Interviewer: The target is homologous-pairing protein 2 homolog: NEEIASVILAYLNEKNRPYSAQDVFCNLQKQHGLGKTAVVKAMELLALEGKIKEKTYGKQKIYFADQVSPFTWNVALLCT

The starting nanobody, numbered sequentially along its chain: QVQLVESGGGLVQPGGSLRLSCAASGFTSHIDWLYWVRQAPGKGPEWLSHMDLDDGDTKYTDSVKGRFTISRDNAKNTLYLQMNSLKPDDTAVYYCVAFSFEHGIREYWGQGTQVTVSS

Backbone model:
């Protein structure tokens, strides 16, 4: 569902910290009446599309906003 | 016992720099991420930057990209935040937060260190 995925994406981009799928479901169910299966599927789809990041730590999957890499000081690189 | 201790805060003029430190100790679980978070008066927490301790990967929020750099001293188990080009809007209490993902998401907070950017 595009509406569910949009809500989740906005939430993760705003919070900018890691969550499990269970945490996202618990945090959003009050506002939106969402089922856990729908939330899990939406988060997996967002990760597959590259819109959020998924990382596995043992048995735990963690989801978080797609953040940028460290700043490169000088784009006019010097060979050394 | 789990302990995170921030230091290095203070008063600095706009355009100035500060380096914050976070010393981590007492952890019995594997710590997966260390994060810098700030909270300005009357606002919610802003999650600024983190390092994945397993591979050294770092991420930054848009508001601090290019100005702040997160780093770690592997030998001393200390996380740093180098803050350059400071602005009055950077005034906040800065916290170090540790995440462990082994048994759900566990987060541990330091006491915070005050950074004030003012003329």
């Amino acid at each position: 569902n595009e509406e569910i995925a949009s809500v989740i994406l906005a939430y993760l981009n705003e919070k900018n910290r890691p969550y499990s799928a269970q945490d996202v479901f618990c945090n959003l169910q009050k506002q939106h009446g969402l089922g856990k299966t729908a939330v899990v599927k939406a988060m997996e789809l967002l990760a597959l599309e590259g819109k959020i990041k998924e990382k596995t730590y043992g048995k735990q999957k963690i989801y978080f906003a797609d953040q940028v890499s460290p700043f490169t000081w000088n784009v006019a690189l010097l060979c050394t | 016992q789990v302990q995170l201790v921030e230091s290095g805060g203070g008063l600095v003029q706009p355009g100035g720099s500060l380096r914050l430190s976070c010393a981590a100790s007492g952890f019995t679980s594997h710590i997966d991420w260390l994060y810098w978070v700030r909270q300005a008066p009357g606002k919610g927490p802003e999650w600024l930057s983190h390092m994945d301790l397993d591979d050294g990967d770092t991420k930054y929020t848009d508001s601090v990209k290019g100005r702040f750099t997160i780093s770690r001293d592997n030998a001393k188990n200390t996380l740093y935040l180098q803050m350059n080009s400071l602005k009055p809007d950077d005034t906040a209490v800065y916290y170090c937060v540790a995440f462990s993902f082994e048994h759900g998401i566990r987060e541990y907070w330091g006491q915070g260190t005050q950074v004030t950017v003012s003329s």

Every structure and binding effect we discuss is computed rather than measured.

True or false: D32E/I105Y weakens the nanobody's binding.

Designer: True, predicted binding falls sharply. In the starting design, D32 in CDR1 rests against the target's Y57, and I105 in CDR3 against its Y19, S20 and I62. The variant has no reliable pose. Both side chains grow, so crowding is plausible, but neither edit can be singled out. The starting design remains the current lead.

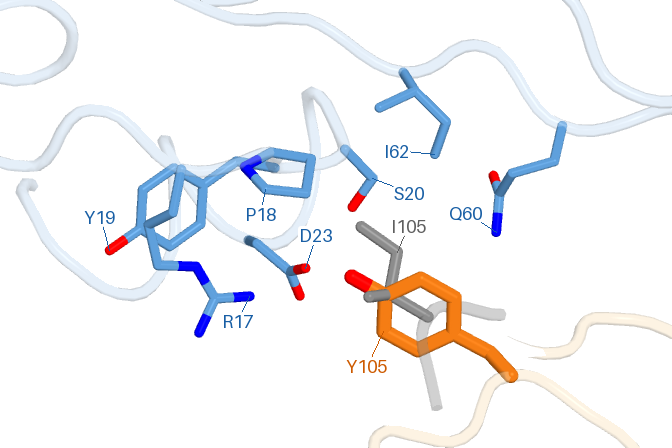
I105Y laid onto the earlier pose near target Y19, S20 and I62, with the old side chain gray, the new one orange and target residues blue, as in all close-ups. Dashes in these pictures mark polar contacts in a single prediction; the text counts only contacts that most of the models share.

Interviewer: Rate F99L in CDR3: helps, hurts, or neutral?

Designer: It hurts predicted binding, so we keep F99. That ring lies against R17 and P18 in a target loop, and with leucine the model cannot place the binder with confidence. A flat aromatic face probably suits arginine and proline better than a smaller, branched side chain.

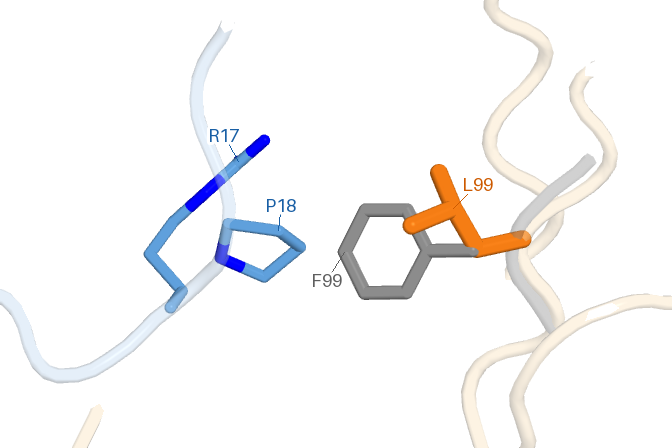
F99L laid onto the earlier pose, with target R17 and P18.

Interviewer: How does D32N/D57E affect recognition of the target?

Designer: Predicted recognition improves, and this becomes the current lead. Binder N32 keeps the contact with target Y57. In CDR2, D57 had no stable partner, whereas the longer E57 reaches a salt bridge with target K55. Binder W33 also picks up target I62, and binder K59 pairs with target D66. The extra reach may help, though the two edits share the credit.

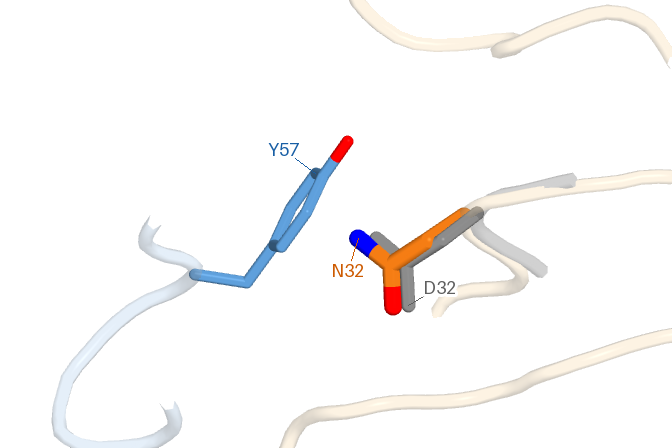
D32N beside target Y57.

Interviewer: If W33L were built, would it beat the current lead?

Designer: Most likely, by a large predicted margin, so it carries forward. This CDR1 tryptophan touched the target's P18, I62 and F64 and hydrogen-bonded to its Y57. Leucine keeps only P18 and F64, and binder Y35 now meets P18. Both newly gained salt bridges disappear, as does binder F101's contact with P18. The lost contacts don't explain a gain; perhaps a compact hydrophobic side chain simply seats better here.

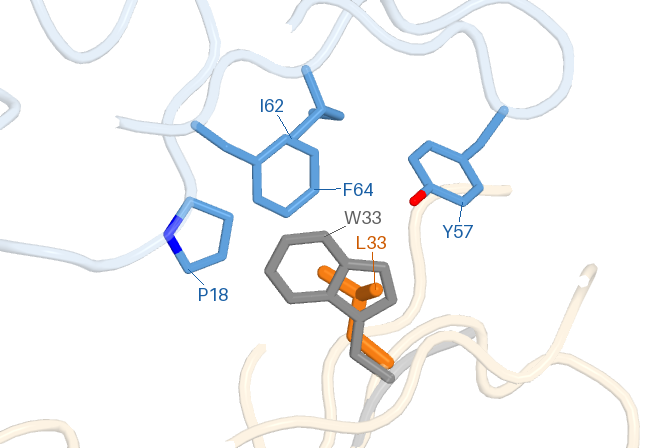
W33L among target P18, Y57, I62 and F64.

Interviewer: What is the net effect of Y35W?

Designer: A large predicted loss, so Y35 stays. Tryptophan at this CDR1 position touches target R17 as well as P18, but the pose moves. Binder L33 leaves P18, framework W47 loses its backbone hydrogen bond to target N16 and its contact with R17, and binder K59 approaches the like-charged target K53. The larger ring seems to unseat its neighbours.

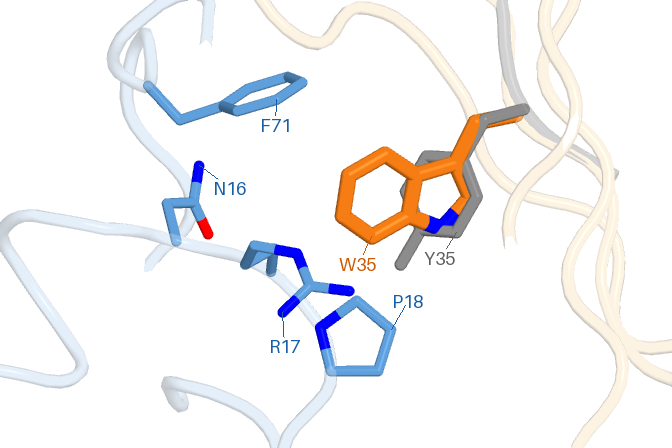
Y35W with the old binder laid onto the new pose, near target N16, R17, P18 and F71.

Interviewer: Is binding gained or reduced with E107D?

Designer: Neither; predicted binding is about the same, and the current lead stands. E107 in CDR3 forms a salt bridge with target R17, while the shorter aspartate has no lasting contact. That bridge therefore looks dispensable, at least when the residue stays acidic.

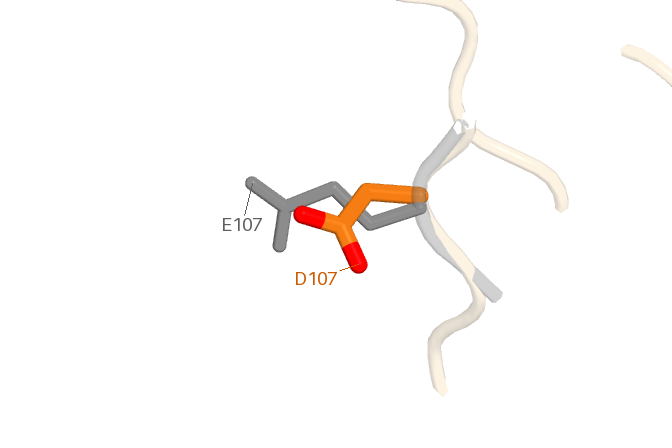
E107D with the old binder laid onto the new pose, and no target residue close enough to draw.

Interviewer: True or false: L33R makes this a weaker binder.

Designer: True, much weaker in the prediction, so leucine stays. Arginine keeps target F64 but loses P18. The binder shifts, taking its Y35 off P18 and its W47 away from target N16's backbone and R17. New framework contacts with target P70 and W73 don't compensate. A long, charged side chain probably suits this hydrophobic patch poorly.

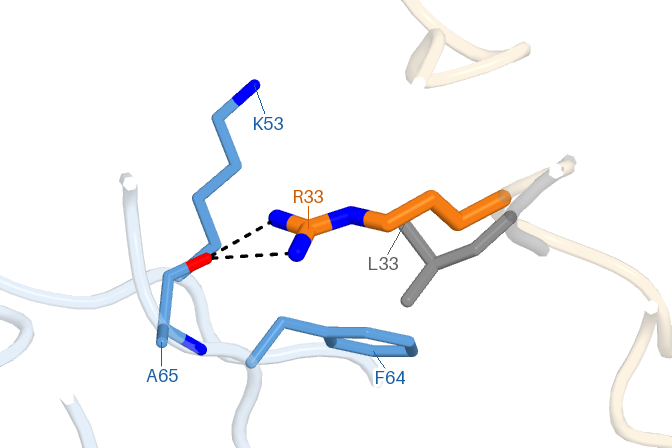
L33R with the old binder laid onto the new pose, near target K53, F64 and A65.

Interviewer: How would you rate F101L?

Designer: It hurts predicted binding badly and is dropped. F101 in CDR3 lies against Y57, Q60 and I62 on the target's strands. Leucine retains Y57 and I62 and makes a backbone hydrogen bond to Q60, while binder E102 and I105 gain contacts. I infer that the phenyl ring's shape matters more than these additions.

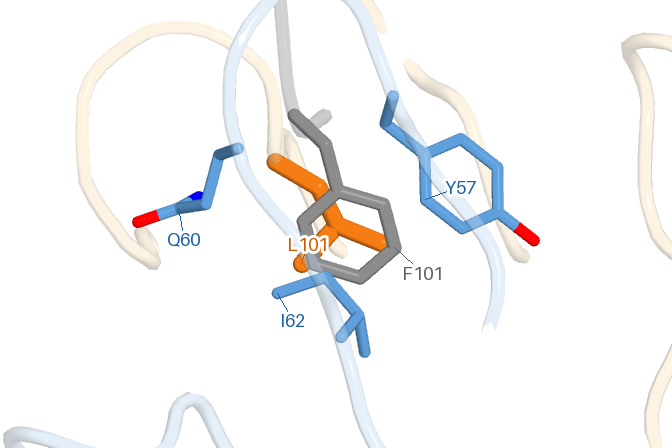
F101L against target Y57, Q60 and I62.

Interviewer: Help me understand what Y35F/D52S does to recognition.

Designer: Predicted recognition suffers greatly, so neither edit is kept. Binder F35 still touches target P18 and adds R17. In CDR2, D52 had a salt bridge to target K55 and both touched and hydrogen-bonded to target Y57; serine offers only a hydrogen bond to K55. Losing that charged anchor could be costly, but so could removing the hydroxyl from binder Y35.

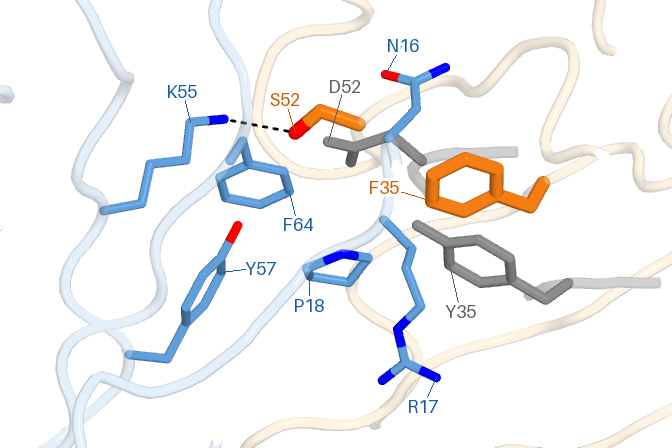
Y35F/D52S with target N16, R17, P18, K55, Y57 and F64.

Interviewer: Would L33F/K59H outdo the current lead?

Designer: Probably not; it is predicted to fall short, and we set it aside. Binder F33 meets the same target P18 and F64 as leucine. In CDR2, K59 had no persistent contact, and histidine only grazes target K53 and F64. Meanwhile, binder D52 loses its hold on target Y57, and binder E57 loses a salt bridge with target K53. Extra bulk at 33 may disturb CDR2, though the histidine could also be responsible.

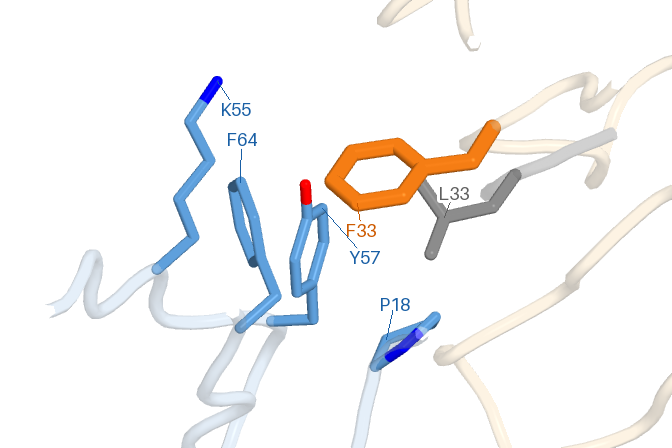
L33F near target P18, K55, Y57 and F64.

Interviewer: What is the net result of D54V/E107Y?

Designer: A large net loss in predicted binding, leaving the current lead in place. D54 in CDR2 touched target K55 and Y57 and formed a salt bridge with K55; valine keeps only Y57. Binder Y107 finds no stable partner in place of target R17. The pose shifts, and although binder E57 pairs with K55, removing two acids facing basic residues may be too much.

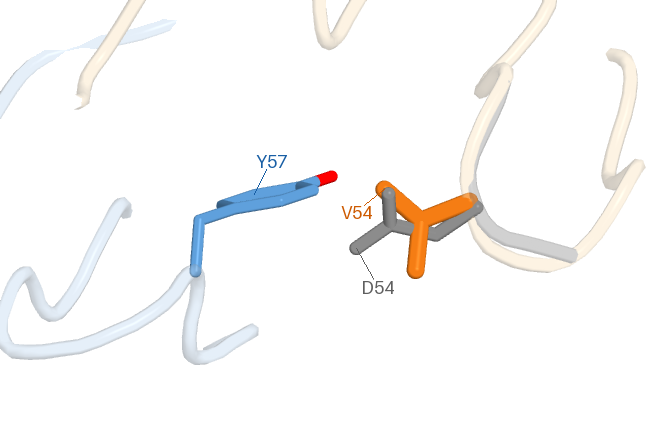
D54V with the old binder laid onto the new pose, beside target Y57.

Interviewer: Does F101M gain or reduce binding?

Designer: It greatly reduces predicted binding, so F101 stays. Methionine touches the target's Y57, I62 and P18 but loses Q60. The pose changes: binder Y35 moves from P18 to target N16, and binder W47 loses its hydrogen bond there and its R17 contact. As with leucine, hydrophobicity alone seems unable to replace the ring.

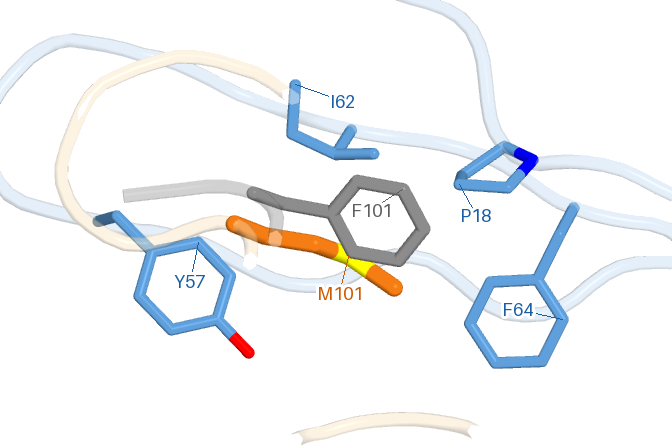
F101M with the old binder laid onto the new pose, among target P18, Y57, I62 and F64.

Interviewer: True or false: D55F weakens binding.

Designer: False, predicted binding strengthens, making this the current lead. The CDR2 aspartate formed a salt bridge with target K55. Phenylalanine instead lies against that lysine and target Y57, the pose adjusts, and binder E57 regains its bridge to K55. Lysine has a long hydrocarbon stem, so the ring plausibly covers it while other acids satisfy the charge.

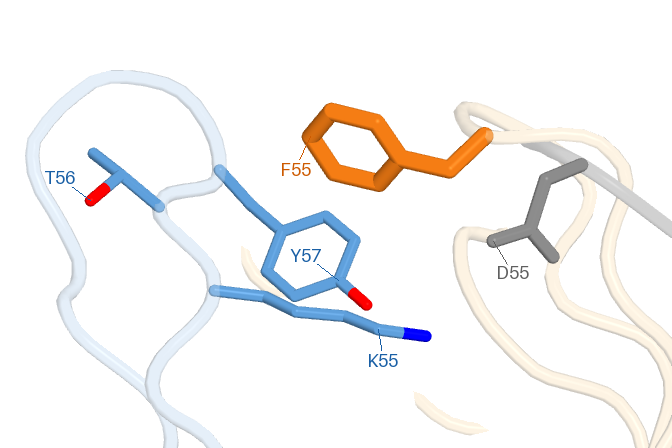
D55F beside target K55, T56 and Y57.

Interviewer: Rate G104L/E107Y: helpful, harmful, or neutral?

Designer: Very harmful to predicted binding, so both edits are discarded. In CDR3, G104 only brushed target Q60, and E107 paired with target R17. The variant yields no trustworthy pose. Leucine might crowd the interface or restrict a loop that needs glycine's flexibility, but the tyrosine could equally be at fault.

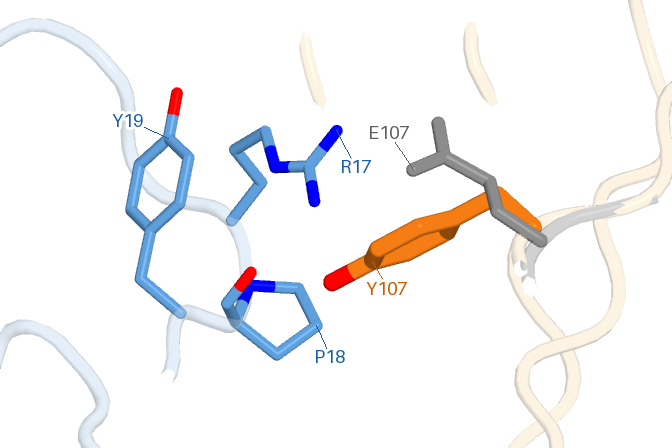
E107Y laid onto the earlier pose, near target R17, P18 and Y19.

Interviewer: And how does E107P affect recognition?

Designer: Predicted recognition deteriorates sharply, and we keep E107. Proline loses the salt bridge to target R17, the pose shifts, and binder I105 gains target Y19. Aspartate lost the same bridge at no apparent cost, so I suspect proline's constraint on the CDR3 backbone, or the loss of negative charge altogether.

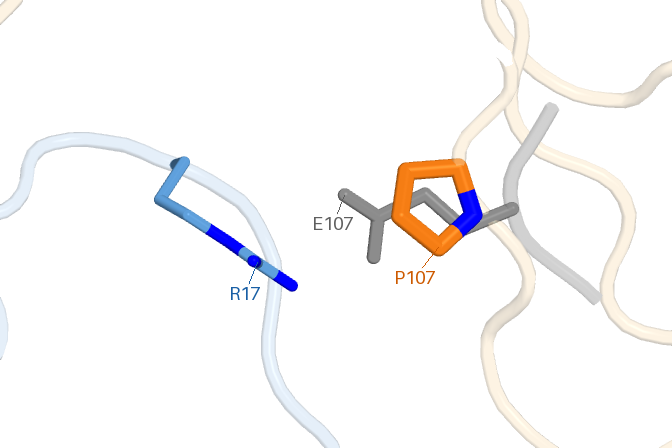
E107P near target R17.

Interviewer: Assuming Y35L were built, would it beat the current lead?

Designer: Probably not; the prediction puts it far behind, so tyrosine stays. Leucine loses target P18 and holds nothing else consistently. As the binder shifts, its L33 also leaves P18, and its W47 loses the N16 hydrogen bond and the R17 contact. Tryptophan caused those same losses in the neighbours, suggesting that tyrosine's particular size and shape keep this region seated.

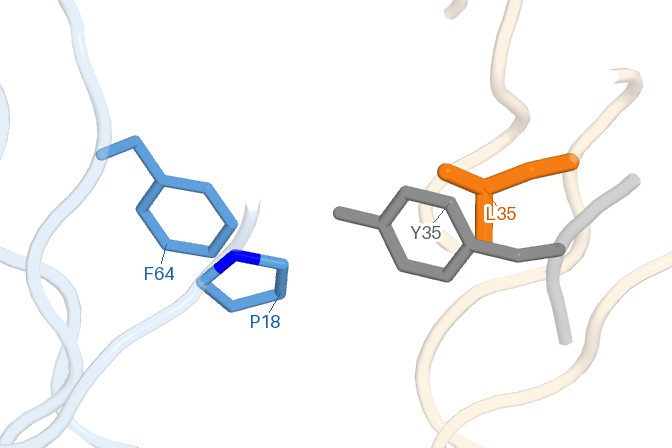
Y35L with target P18 and F64.

Interviewer: What is the net effect of F101W?

Designer: A heavy loss in predicted binding, so it isn't carried forward. Phenylalanine fitted against the target's Y57, Q60 and I62, while tryptophan leaves the binder without a dependable pose. Together with the leucine and methionine variants, this suggests that the site needs a ring but has little room for a larger one.

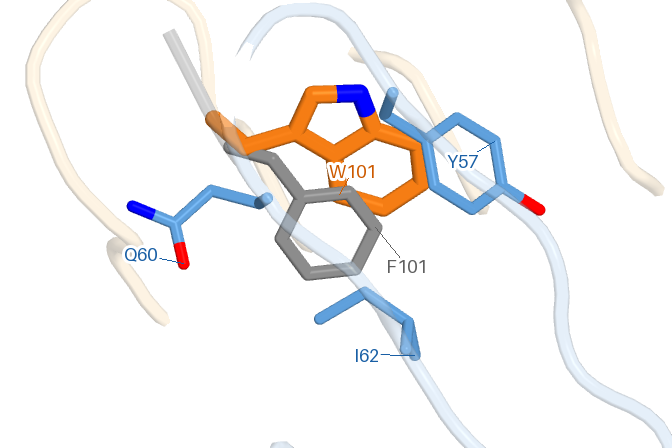
F101W laid onto the earlier pose, with target Y57, Q60 and I62.

Interviewer: Is binding gained or reduced with Y35H/D52R?

Designer: Predicted binding is greatly reduced, and the current lead stands. Binder Y35 rested on target P18, and binder D52 engaged target K55 and Y57. No convincing pose emerges for the variant. Arginine would put a positive charge beside K55, and histidine is smaller and more polar than tyrosine; either could be responsible.

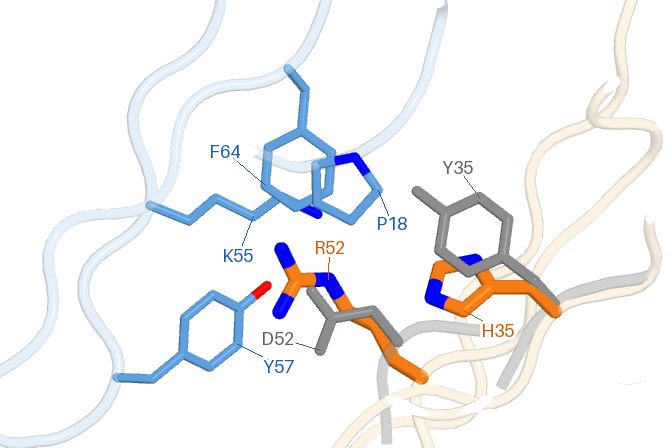
Y35H/D52R laid onto the earlier pose, near target P18, K55, Y57 and F64.

Interviewer: True or false: Y35D/I105Y makes a weaker binder.

Designer: True, it is predicted to be far weaker, and we leave it behind. Binder Y35 covered target P18, and binder I105 met target S20 and I62; now the model can't settle on a placement. Aspartate trades a ring for a charge beside proline, and tyrosine adds bulk at 105. Both variants containing I105Y fare badly, but neither isolates it.

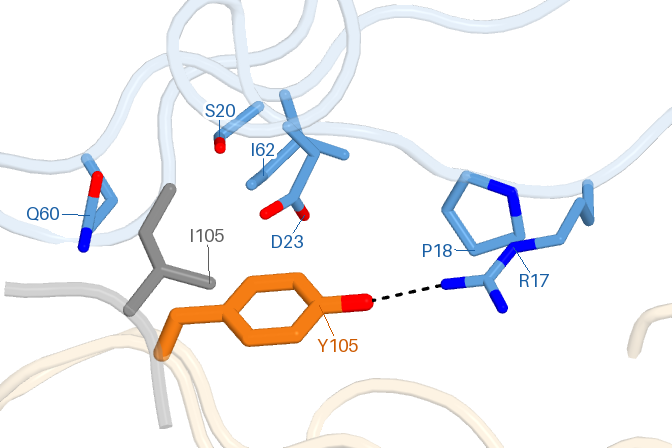
I105Y near target R17, P18, S20, D23, Q60 and I62.

Interviewer: Which design comes out best overall?

Designer: The one carrying D32N/W33L/D55F/D57E. It has a confidently modelled interface and is predicted to bind far better than the start. Its sequence is: QVQLVESGGGLVQPGGSLRLSCAASGFTSHINLLYWVRQAPGKGPEWLSHMDLDFGETKYTDSVKGRFTISRDNAKNTLYLQMNSLKPDDTAVYYCVAFSFEHGIREYWGQGTQVTVSS

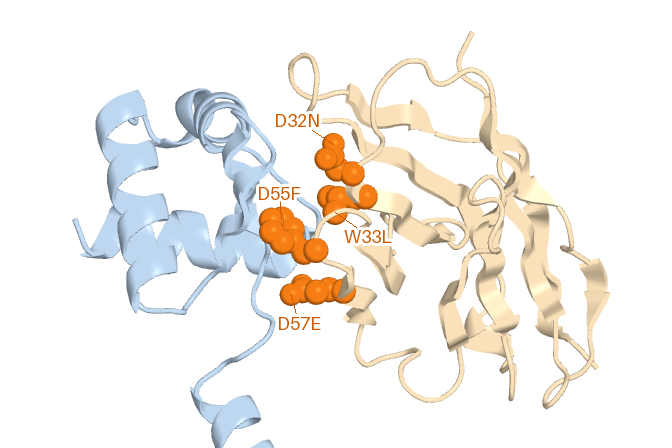
The whole final complex, with the target pale blue, the binder pale orange and side chains that differ from the start as orange spheres.

Interviewer: What does this target want from a binder?

Designer: The predictions favor a close fit to two regions: the target's N16–P18 loop, and its strand surface at K55, Y57, Q60, I62 and F64. At the loop, they favor tyrosine at binder position 35 and phenylalanine at 99, with framework W47 hydrogen-bonding to N16. A compact leucine at 33 links the regions by touching P18 and F64.

On the strands, they favor phenylalanine at binder 101 and another at 55, covering target K55 and Y57. Binder D52 and E57 supply negative charge for that lysine, while N32 and D54 rest against the tyrosine. Binder I105 meets target S20 and I62, though its role is less certain, and position 107 accepts either acid.

The predictions argue against arginine or tryptophan at binder 33, shrinking or enlarging the rings at 35 and 101, leucine at 99, and proline at 107. Paired edits also advise caution about removing the acids at 52 and 54 or adding bulk at 104 and 105. Throughout, they favor side chains that fit without unseating their neighbours, even at the cost of a salt bridge or hydrogen bond.